# A Helical Minibinder against a MarR-Family Regulator

The surface covered here is a mixed one: greasy side chains from two target helices, ringed by glutamates, lysines and glutamines, with a short strand and loop at one edge. It belongs to a MarR family winged helix-turn-helix transcriptional regulator from Eubacteriales, a family best known for binding DNA. The effects described come from a structure prediction model, not from measurement, and may not reflect real binding.

Target sequence: MNRKIEIIACEIENLITQIEEKQYSHNEEQFRQLLKENEIINFNQISITECHVISTIASIEKANGIAIAEKLRMTRGGISKIATRLMEKNLITTYKDESNQKKVFYTLTPLGEKVNIIHNQLHKENHKSLCNIASSYTLQEQDIILRFIKDLQNNNIKDSI

Starting binder, 63 residues: DIRRRFERALRRARTPNEVILAQWDYYFALLEEAKRRGDRRGVAEAREELYELVEAAERLRRQ

Folding the sequences together gives this model.
């Protein structure tokens, strides 16, 4: 009797596939247009979580592992592993505070800044599109949609434990 | 010298994309200089200009 429920589940799966396909195509074209240098960035090898760490480093003063972990609500060990991978990719580097040489902070390399700026623009465009879609619904409909999305997020979190 | 490279690139530019790339190189150089100086306001302002250039490039691509 719940054929609409089956349709909703199938369309969510289709949507995830469509988003992934669109994201890869869009990023490659933007990259070619903006970066005519010999520098090559392979965006499909940078995870969404890595991009969030890059953006966080750009947004806060004196970004260390503790500050990033608090902002992103992740463990300090998780941030340390991500930071190591980002340094291996030459997207971030470290510096020391002149007033306290024992404190180590992260900053974006020039390559990391390019990644931050391009991914930030993609996020702004996607955000605008989602806002336009949501704005076509009534406030009551928006409340229902928001609750559904939060339920999806909570279910995925529980499955990950 | 950042300004001179920018002015030269603008004189050579023949397409709207080439103008955007010249502006990108200019504001990106300003961003890196502001970071070196610890000028937090200059960093934020340069990033905003760079964000706008990415949006402008996207608008041209859609044409």
């Amino acid at each position: 009797m719940n054929r609409k429920i089956e349709i909703i589940a199938c369309e969510i799966e289709n949507l995830i596939t469509q988003i992934e396909e669109k994201q890869y195509s869009h990023n490659e074209e933007q990259f070619r247009q903006l970066l005519k240098e010999n520098e090559i960035i392979n965006f499909n090898q940078i995870s969404i979580t890595e991009c969030h760490v890059i953006s966080t480093i750009a947004s806060i003063e004196k970004a260390n592992g503790i500050a990033i972990a608090e902002k992103l609500r992740m463990t300090r060990g998780g941030i340390s592993k991500i930071a190591t991978r980002l340094m291996e990719k030459n997207l971030i580097t470290t510096y020391k505070d002149e007033s306290n040489q024992k404190k180590v902070f992260y900053t974006l390399t020039p390559l990391g800044e390019k990644v931050n700026i391009i991914h930030n623009q993609l996020h702004k465009e996607n955000h605008k599109s989602l806002c336009n879609i949501a704005s076509s619904y009534t406030l009551q409909e928006q409340d229902i949609i928001l609750r559904f999305i939060k339920d999806l997020q909570n279910n995925n979190i529980k499955d990950s434990i | 010298d950042i300004r001179r490279r920018f002015e030269r690139a603008l004189r050579r530019a023949r397409t709207p994309n080439e103008v955007i790339l010249a502006q990108w190189d200019y504001y990106f150089a300003l961003l890196e200089e502001a970071k070196r100086r610890g000028d937090r306001r200059g960093v934020a302002e340069a990033r905003e200009e760079l964000y706008e250039l990415v949006e402008a490039a996207e608008r041209l691509r859609r044409q």

On the target, Phe31, Leu34 and Leu35 line one helix, Ile117, Ile118 and Gln121 line another, and Thr107 to Pro110 form the strand edge. The binder meets them with its second and third helices. In the starting model, Trp24 and Phe28 of helix 2 and Leu50 and Tyr51 of helix 3 reach the target's Ile117, while Lys35 and Arg47 both pair with its Glu113. This design is the first baseline.

## Valine in place of Phe28

Phe28, in helix 2, covers the target's Pro110, Glu113, Lys114 and Ile117. The mutation to valine is predicted to impair binding, and the baseline stays. The model no longer places the side chain confidently. Valine probably gives up surface without offering anything polar to the charged neighbors.

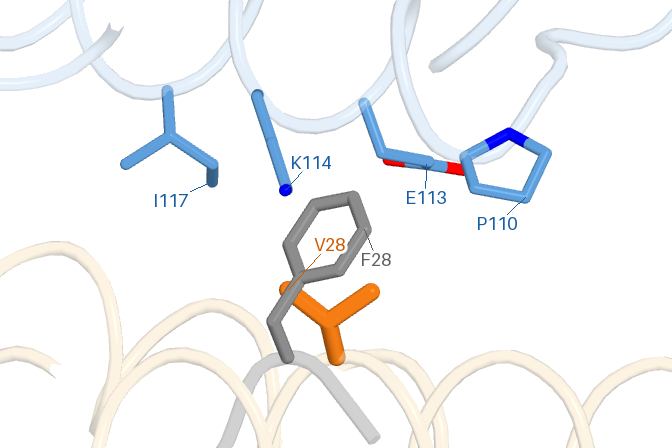
Valine (orange) in place of Phe28 (gray), with the target's Pro110, Glu113, Lys114 and Ile117 in blue. The close-ups each come from a single predicted structure, whose polar contacts are dashed; the description keeps to bonds found in a majority of the models.

## Methionine in place of Glu32

Glu32, one turn further along helix 2, rests its charged side chain against the target's Pro110. With methionine here, the modelled interface improves greatly, and this candidate becomes the baseline. Met32 touches both Pro110 and Glu113, and Lys35 gains a hydrogen bond to Thr107. An uncharged, flexible side chain likely suits proline better than a carboxylate does.

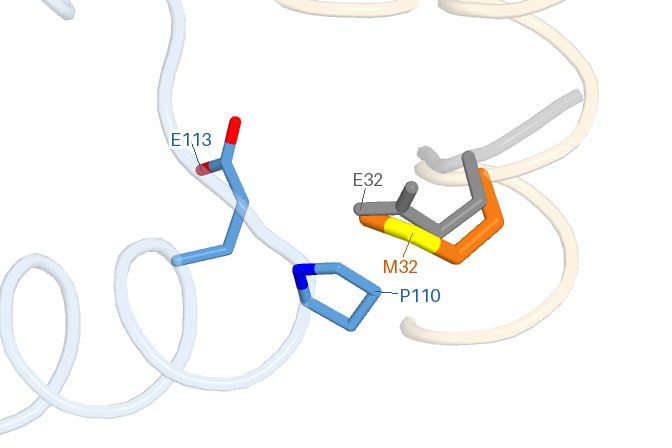
Methionine in place of Glu32, near the target's Pro110 and Glu113.

## Leucine in place of Asn17, histidine in place of Lys35, phenylalanine in place of Leu50

Asn17 has no steady target contact. Lys35 forms a salt bridge with the target's Glu113 and hydrogen bonds to Thr107 and the backbone of Leu108. Leu50, in helix 3, sits against Ile117. Together the three mutations severely reduce predicted binding, so the baseline stays. None of the new side chains is placed with confidence. Losing lysine's full positive charge may contribute, but the effects cannot be separated.

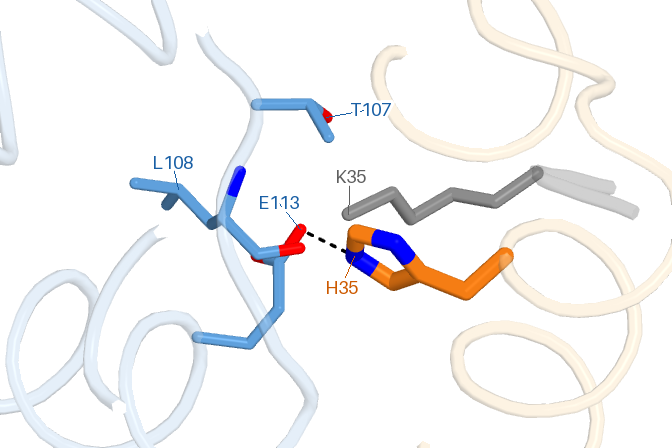
Histidine in place of Lys35, near the target's Thr107, Leu108 and Glu113.

## Isoleucine in place of Arg40, glutamine in place of Arg47, phenylalanine in place of Leu50

Both arginines are in helix 3 and form salt bridges, Arg40 with the target's Glu61 and Arg47 with its Glu113. Arg47 also hydrogen bonds to the backbone of Ala58. Leu50 again lies on Ile117. The modelled interface deteriorates badly, and this candidate is set aside. No reliable contacts remain to be read. Two positive charges facing glutamates are gone, a plausible cause, though phenylalanine may share in it.

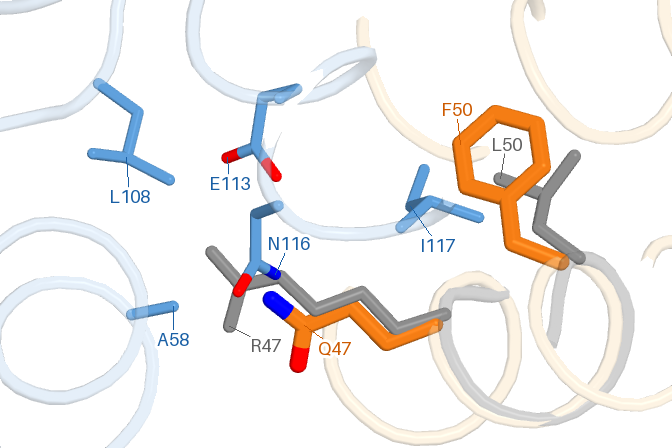
Glutamine in place of Arg47 and phenylalanine in place of Leu50, laid onto the earlier design's pose, near the target's Ala58, Leu108, Glu113, Asn116 and Ile117.

## Glutamate in place of Arg62

Arg62 is near the end of helix 3, where it only grazes the target's Glu125. Reversing its charge leaves predicted binding about the same, and the baseline is kept. Glu62 makes no steady contact, which fits a side chain at the rim that contributes little.

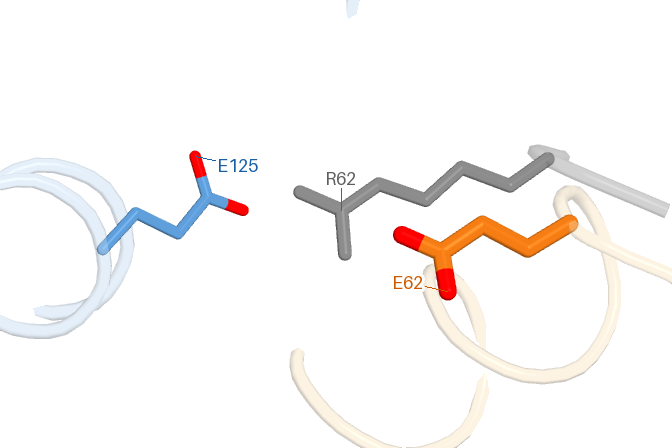
Glutamate in place of Arg62, near the target's Glu125.

## Methionine in place of Arg47

This mutation tests Arg47 alone, with its salt bridge to the target's Glu113 and its hydrogen bond to the backbone of Ala58. Methionine is predicted to impair binding severely, so the arginine remains in the baseline. The new side chain has no dependable placement. Methionine is long but uncharged, so length alone seems not to be enough opposite a glutamate.

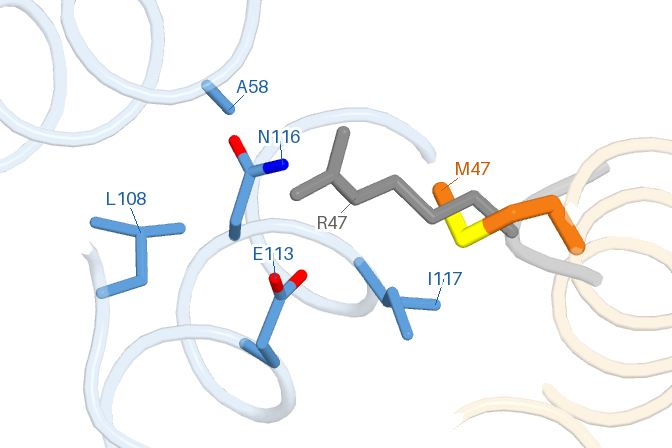
Methionine in place of Arg47, near the target's Ala58, Leu108, Glu113, Asn116 and Ile117.

## Glutamate in place of Leu31, threonine in place of Glu58, isoleucine in place of Arg62

Leu31, in helix 2, lies against the target's Glu113. Glu58 and Arg62, in helix 3, make only marginal contacts, Glu58 with Gln30 and Glu125 and Arg62 with Glu125. Predicted binding is much reduced, and the baseline is unchanged. The model settles on no clear arrangement. Glutamate at position 31 would bring a negative charge toward Glu113, a likely but unisolated fault.

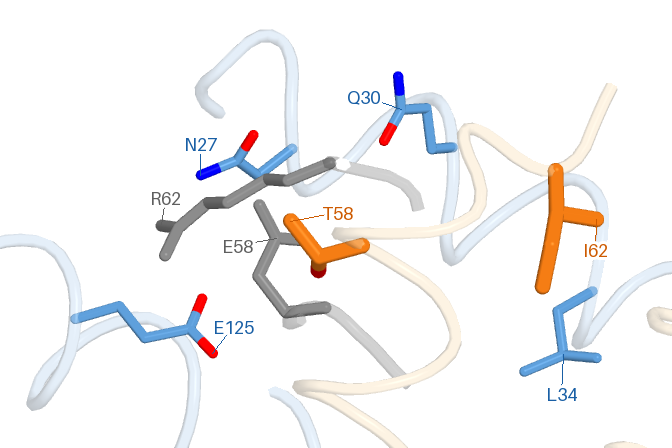
Threonine in place of Glu58 and isoleucine in place of Arg62, near the target's Asn27, Gln30, Leu34 and Glu125.

## Valine in place of Trp24, histidine in place of Arg47, histidine in place of Glu55

Trp24 covers the target's Leu35 and Ile117, Arg47 holds Glu113 and Ala58, and Glu55 skims Gln121. This candidate is predicted to bind less well than the baseline, which stays. Val24 reaches only Leu34, and His47 keeps a hydrogen bond to Glu113 but loses Ala58. His55 stays marginal. Lost aromatic surface and a weaker charge are both possible reasons.

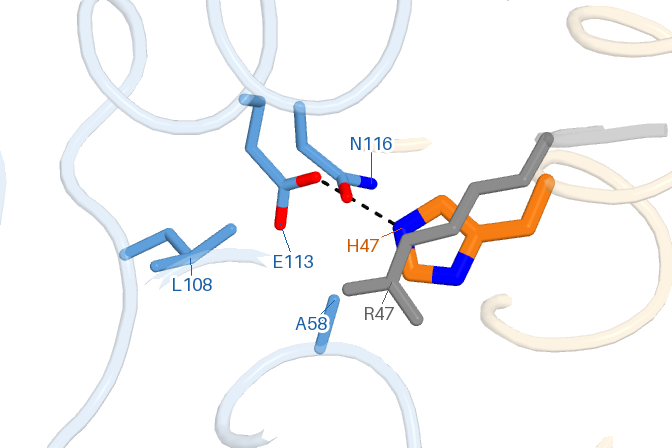
Histidine in place of Arg47, near the target's Ala58, Leu108, Glu113 and Asn116.

## Valine in place of Leu21, phenylalanine in place of Trp24, asparagine in place of Arg61

Leu21 touches the target's Leu34 and Lys36, Trp24 spans Leu35 and Ile117, and Arg61 has no steady partner. With all three mutations, predicted binding is improved, and they carry forward into a new baseline. Val21 moves to Gln33, Phe24 meets Leu34 and Lys114, and Asn61 brushes Gln30 and Gln33. Phenylalanine keeps an aromatic ring at position 24, but no single mutation can claim the gain.

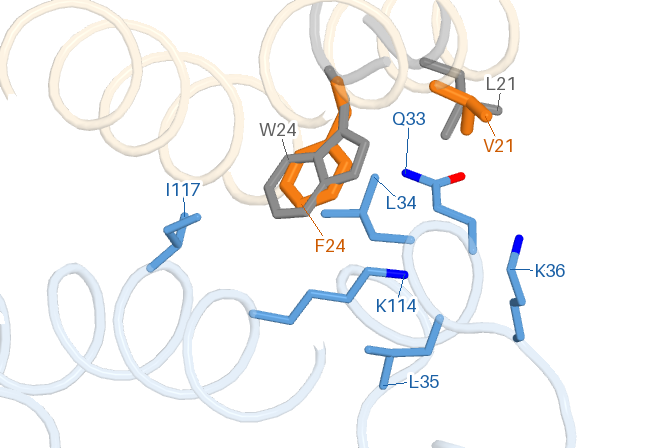
Valine in place of Leu21 and phenylalanine in place of Trp24, near the target's Gln33, Leu34, Leu35, Lys36, Lys114 and Ile117.

## Glutamine in place of Glu58

Glu58 hydrogen bonds to the target's Gln121 but sits close to Glu125, another negative charge. Glutamine leaves predicted binding essentially unchanged, and the baseline keeps its glutamate. Gln58 hydrogen bonds to Gln30, Gln121 and Glu125 and also touches Phe31. Removing the repulsion looks sensible, yet the richer contacts bring no clear predicted benefit.

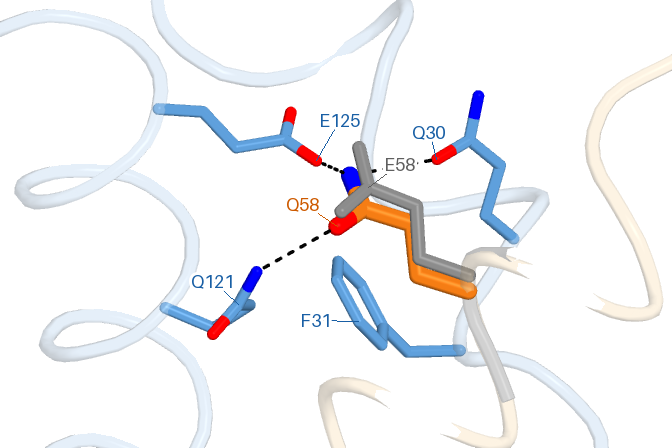
Glutamine in place of Glu58, near the target's Gln30, Phe31, Gln121 and Glu125.

## Alanine in place of Asn17, glycine in place of Leu31, serine in place of Glu55

In the current baseline Asn17 reaches the target's Gln33, Leu31 covers Glu113, and Glu55 pairs with Lys124 beside Gln121. The modelled interface deteriorates sharply, and the baseline holds. The binder shifts; positions 17 and 31 lose steady contact, while Ser55 hydrogen bonds to Gln121 and Glu125. Glycine has no side chain to replace leucine's and tends to loosen helices, a probable contributor.

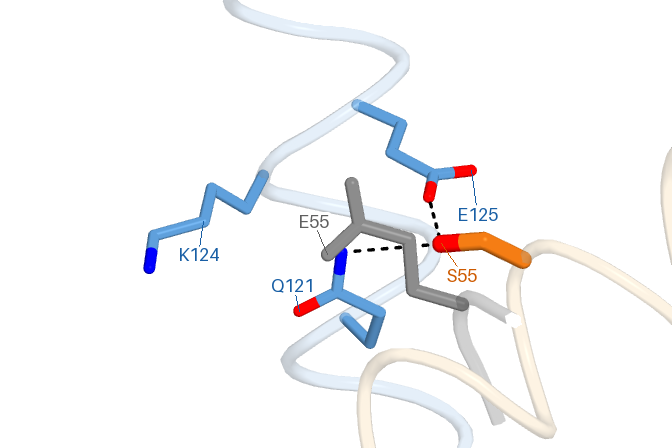
Serine in place of Glu55, near the target's Gln121, Lys124 and Glu125.

## Phenylalanine in place of Met32

Met32 lies on the target's Pro110 and Glu113. Phenylalanine alone is predicted to impair binding severely, so methionine stays in the baseline. The ring finds no confident position. Both side chains are apolar, so the difference probably lies in shape: the ring is bulkier and less flexible.

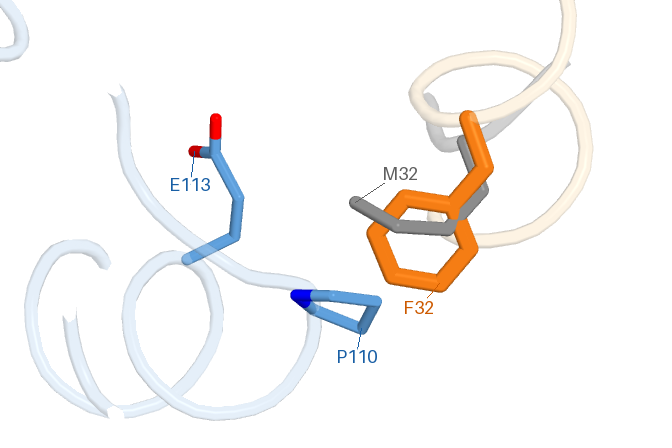
Phenylalanine in place of Met32, near the target's Pro110 and Glu113.

## Isoleucine in place of Val21, tryptophan in place of Glu55, aspartate in place of Glu58

Val21 rests on the target's Gln33, Glu55 pairs with Lys124, and Glu58 bonds to Gln121 near Glu125. Predicted binding barely moves, and the baseline is retained. Ile21 keeps its contact, Trp55 lies over Lys124, and Asp58 bonds to Gln30 and Gln121 while remaining near Glu125. The new contacts appear to replace the old without net gain.

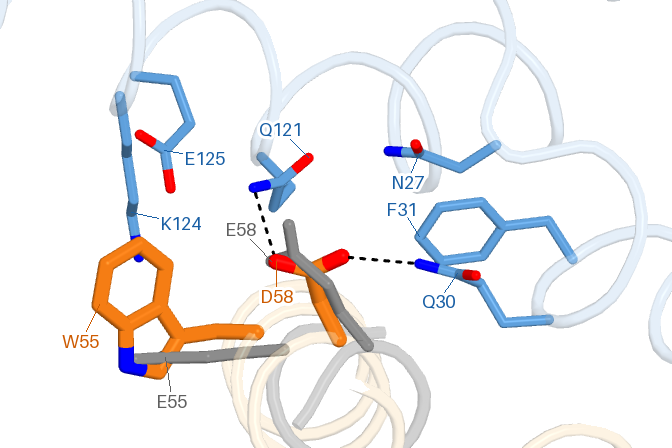
Tryptophan in place of Glu55 and aspartate in place of Glu58, near the target's Asn27, Gln30, Phe31, Gln121, Lys124 and Glu125.

## Methionine in place of Ala57

Ala57, in helix 3, just reaches the target's Gln33. Methionine is predicted to improve binding, and this candidate becomes the baseline. Met57 settles on Leu34. A longer apolar side chain probably covers greasy surface that alanine is too short to reach.

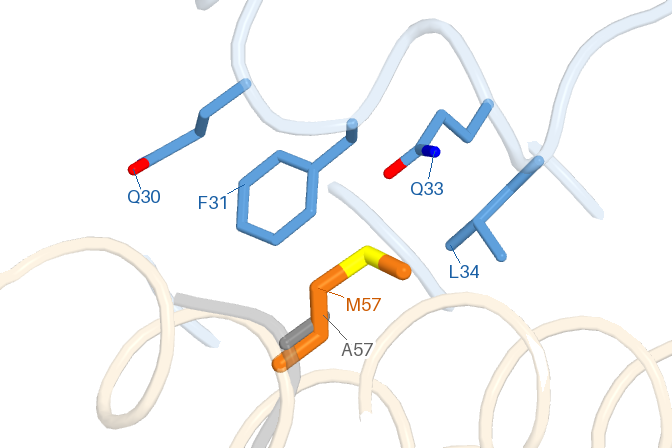
Methionine in place of Ala57, near the target's Gln30, Phe31, Gln33 and Leu34.

## Threonine in place of Phe28, glutamine in place of Glu58, alanine in place of Asn61

Phe28 covers the target's Pro110, Glu113, Lys114 and Ile117. Glu58 lies on Gln121 near the like-charged Glu125, and Asn61 hydrogen bonds to the backbone of Gln30. The modelled interface improves, and all three mutations enter the baseline. The binder shifts: Thr28 keeps Pro110 and Lys114, Gln58 touches Phe31 and bonds to Glu125, and Ala61 meets Gln30, Phe31 and Leu34. Val21 and Phe24 now reach Ile40. Relief of repulsion at Glu125 may help, but the gain belongs to the set.

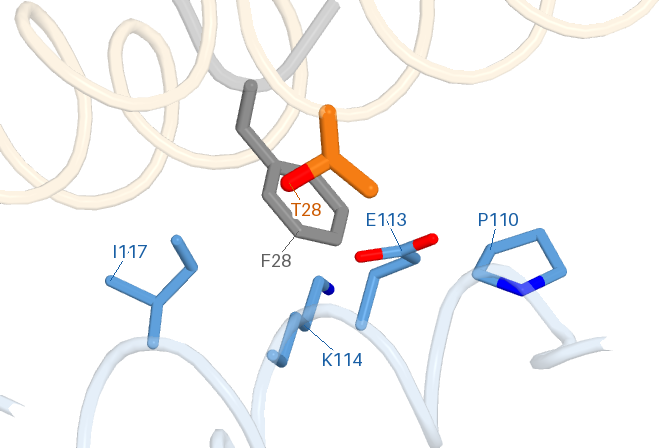
Threonine in place of Phe28, near the target's Pro110, Glu113, Lys114 and Ile117.

## Tyrosine in place of Met32, tyrosine in place of Val54, threonine in place of Met57

Met32 covers the target's Thr109 and Pro110, Val54 touches Phe31 and Gln121, and Met57 spans Phe31, Leu34 and Leu35. Predicted binding falls steeply, and the baseline remains. No contacts can be read with confidence. Threonine is shorter and more polar than methionine, a poor match for that greasy trio, but the tyrosines may matter as much.

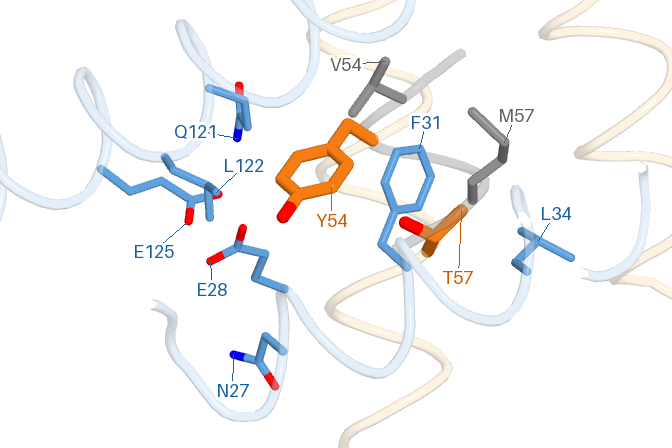
Tyrosine in place of Val54 and threonine in place of Met57, near the target's Asn27, Glu28, Phe31, Leu34, Gln121, Leu122 and Glu125.

## Valine in place of Lys35, leucine in place of Arg40, tryptophan in place of Gln58

Lys35 pairs with the target's Glu113 and bonds to Thr107 and the backbone of Leu108. Arg40 pairs with Glu61, and Gln58 touches Phe31 and bonds to Glu125. The combination is predicted to be far worse, so the baseline does not change. The model offers no trustworthy pose. Two salt bridges lose their positive partners, which probably hurts, though tryptophan's share is unknown.

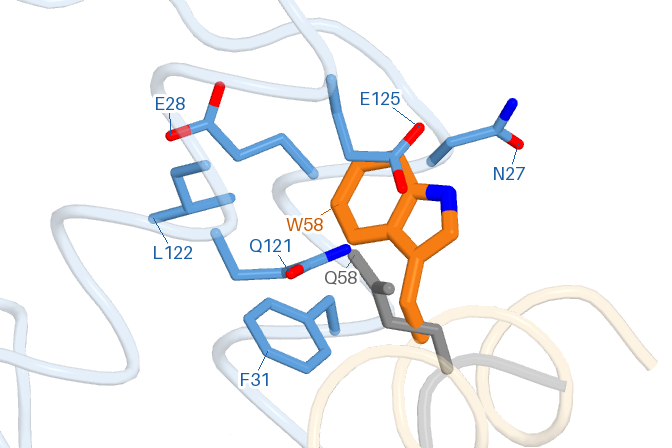
Tryptophan in place of Gln58, near the target's Asn27, Glu28, Phe31, Gln121, Leu122 and Glu125.

## Asparagine in place of Ala61

Ala61 nestles against the target's Gln30, Phe31 and Leu34. Asparagine, tested alone, reduces predicted binding, and alanine stays in the baseline. Asn61 keeps those contacts and adds a hydrogen bond to the backbone of Asn27, but Phe24 loses Ile40 and Tyr51 loses Gln121. A bulkier, polar side chain may fit less well beside Phe31 and Leu34.

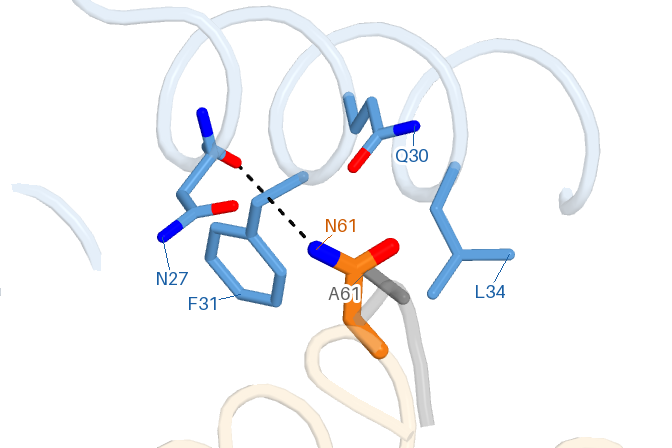
Asparagine in place of Ala61, near the target's Asn27, Gln30, Phe31 and Leu34.

## Asparagine in place of Asp25, methionine in place of Leu50, lysine in place of Glu55

Asp25 pairs with the target's Lys114, Leu50 lies on Ile117, and Glu55 hydrogen bonds to Gln121. Predicted binding is improved, and the three mutations join the baseline. Asn25 hydrogen bonds to Lys114, Met50 spans Lys114 and Ile117, Lys55 rests on Gln121, and Val54 gains Ile118. Methionine's extra reach is a reasonable explanation, but the contributions are not separated.

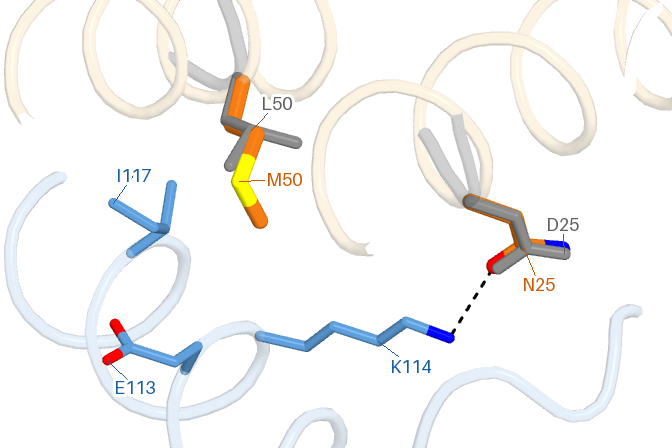
Asparagine in place of Asp25 and methionine in place of Leu50, near the target's Glu113, Lys114 and Ile117.

## The final design

This last candidate is the best overall, with predicted binding far better than that of the starting design.

Final binder: DIRRRFERALRRARTPNEVIVAQFNYYTALLMEAKRRGDRRGVAEAREEMYELVKAMQRLARQ

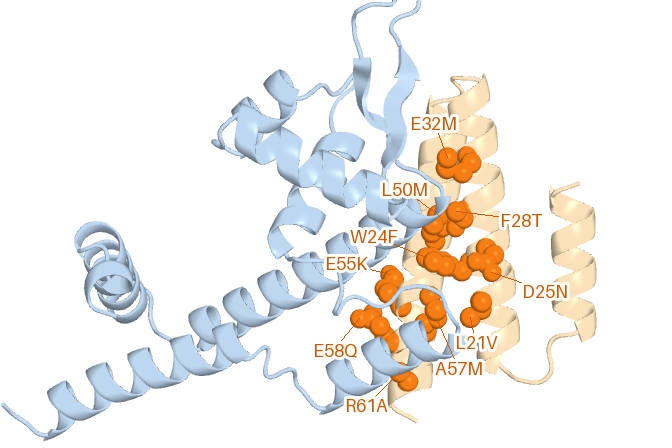
The whole final complex, with the target in pale blue, the binder in pale orange and the side chains that differ from the start as orange spheres.

## What this target wants from a binder

The predictions favor an apolar core with positive charges beside it. At position 32, facing Pro110, methionine is clearly preferred to glutamate and to phenylalanine. At position 57, methionine reaches Phe31, Leu34, Leu35 and Ile40 where alanine cannot. Position 61 prefers small alanine to asparagine. Position 50 suits leucine or methionine over Ile117; phenylalanine appears only in failing combinations.

The target's Glu113 calls for positive charge. Arg47 is the best supported, since methionine alone fails there. Lys35 probably matters too, but its replacements were never tested singly. Leu31 also seems worth keeping, with the same doubt.

Other positions are more forgiving or less certain. Phenylalanine serves well at 24, and threonine is accepted at 28 within a group, although valine alone did worse in an earlier baseline. Near Glu125, glutamine at 58 avoids like charge, but alone it changed little. Position 62 tolerates charge reversal. The main things to avoid are losing positive charge opposite Glu113, placing negative charge near it, and forcing a rigid ring against Pro110.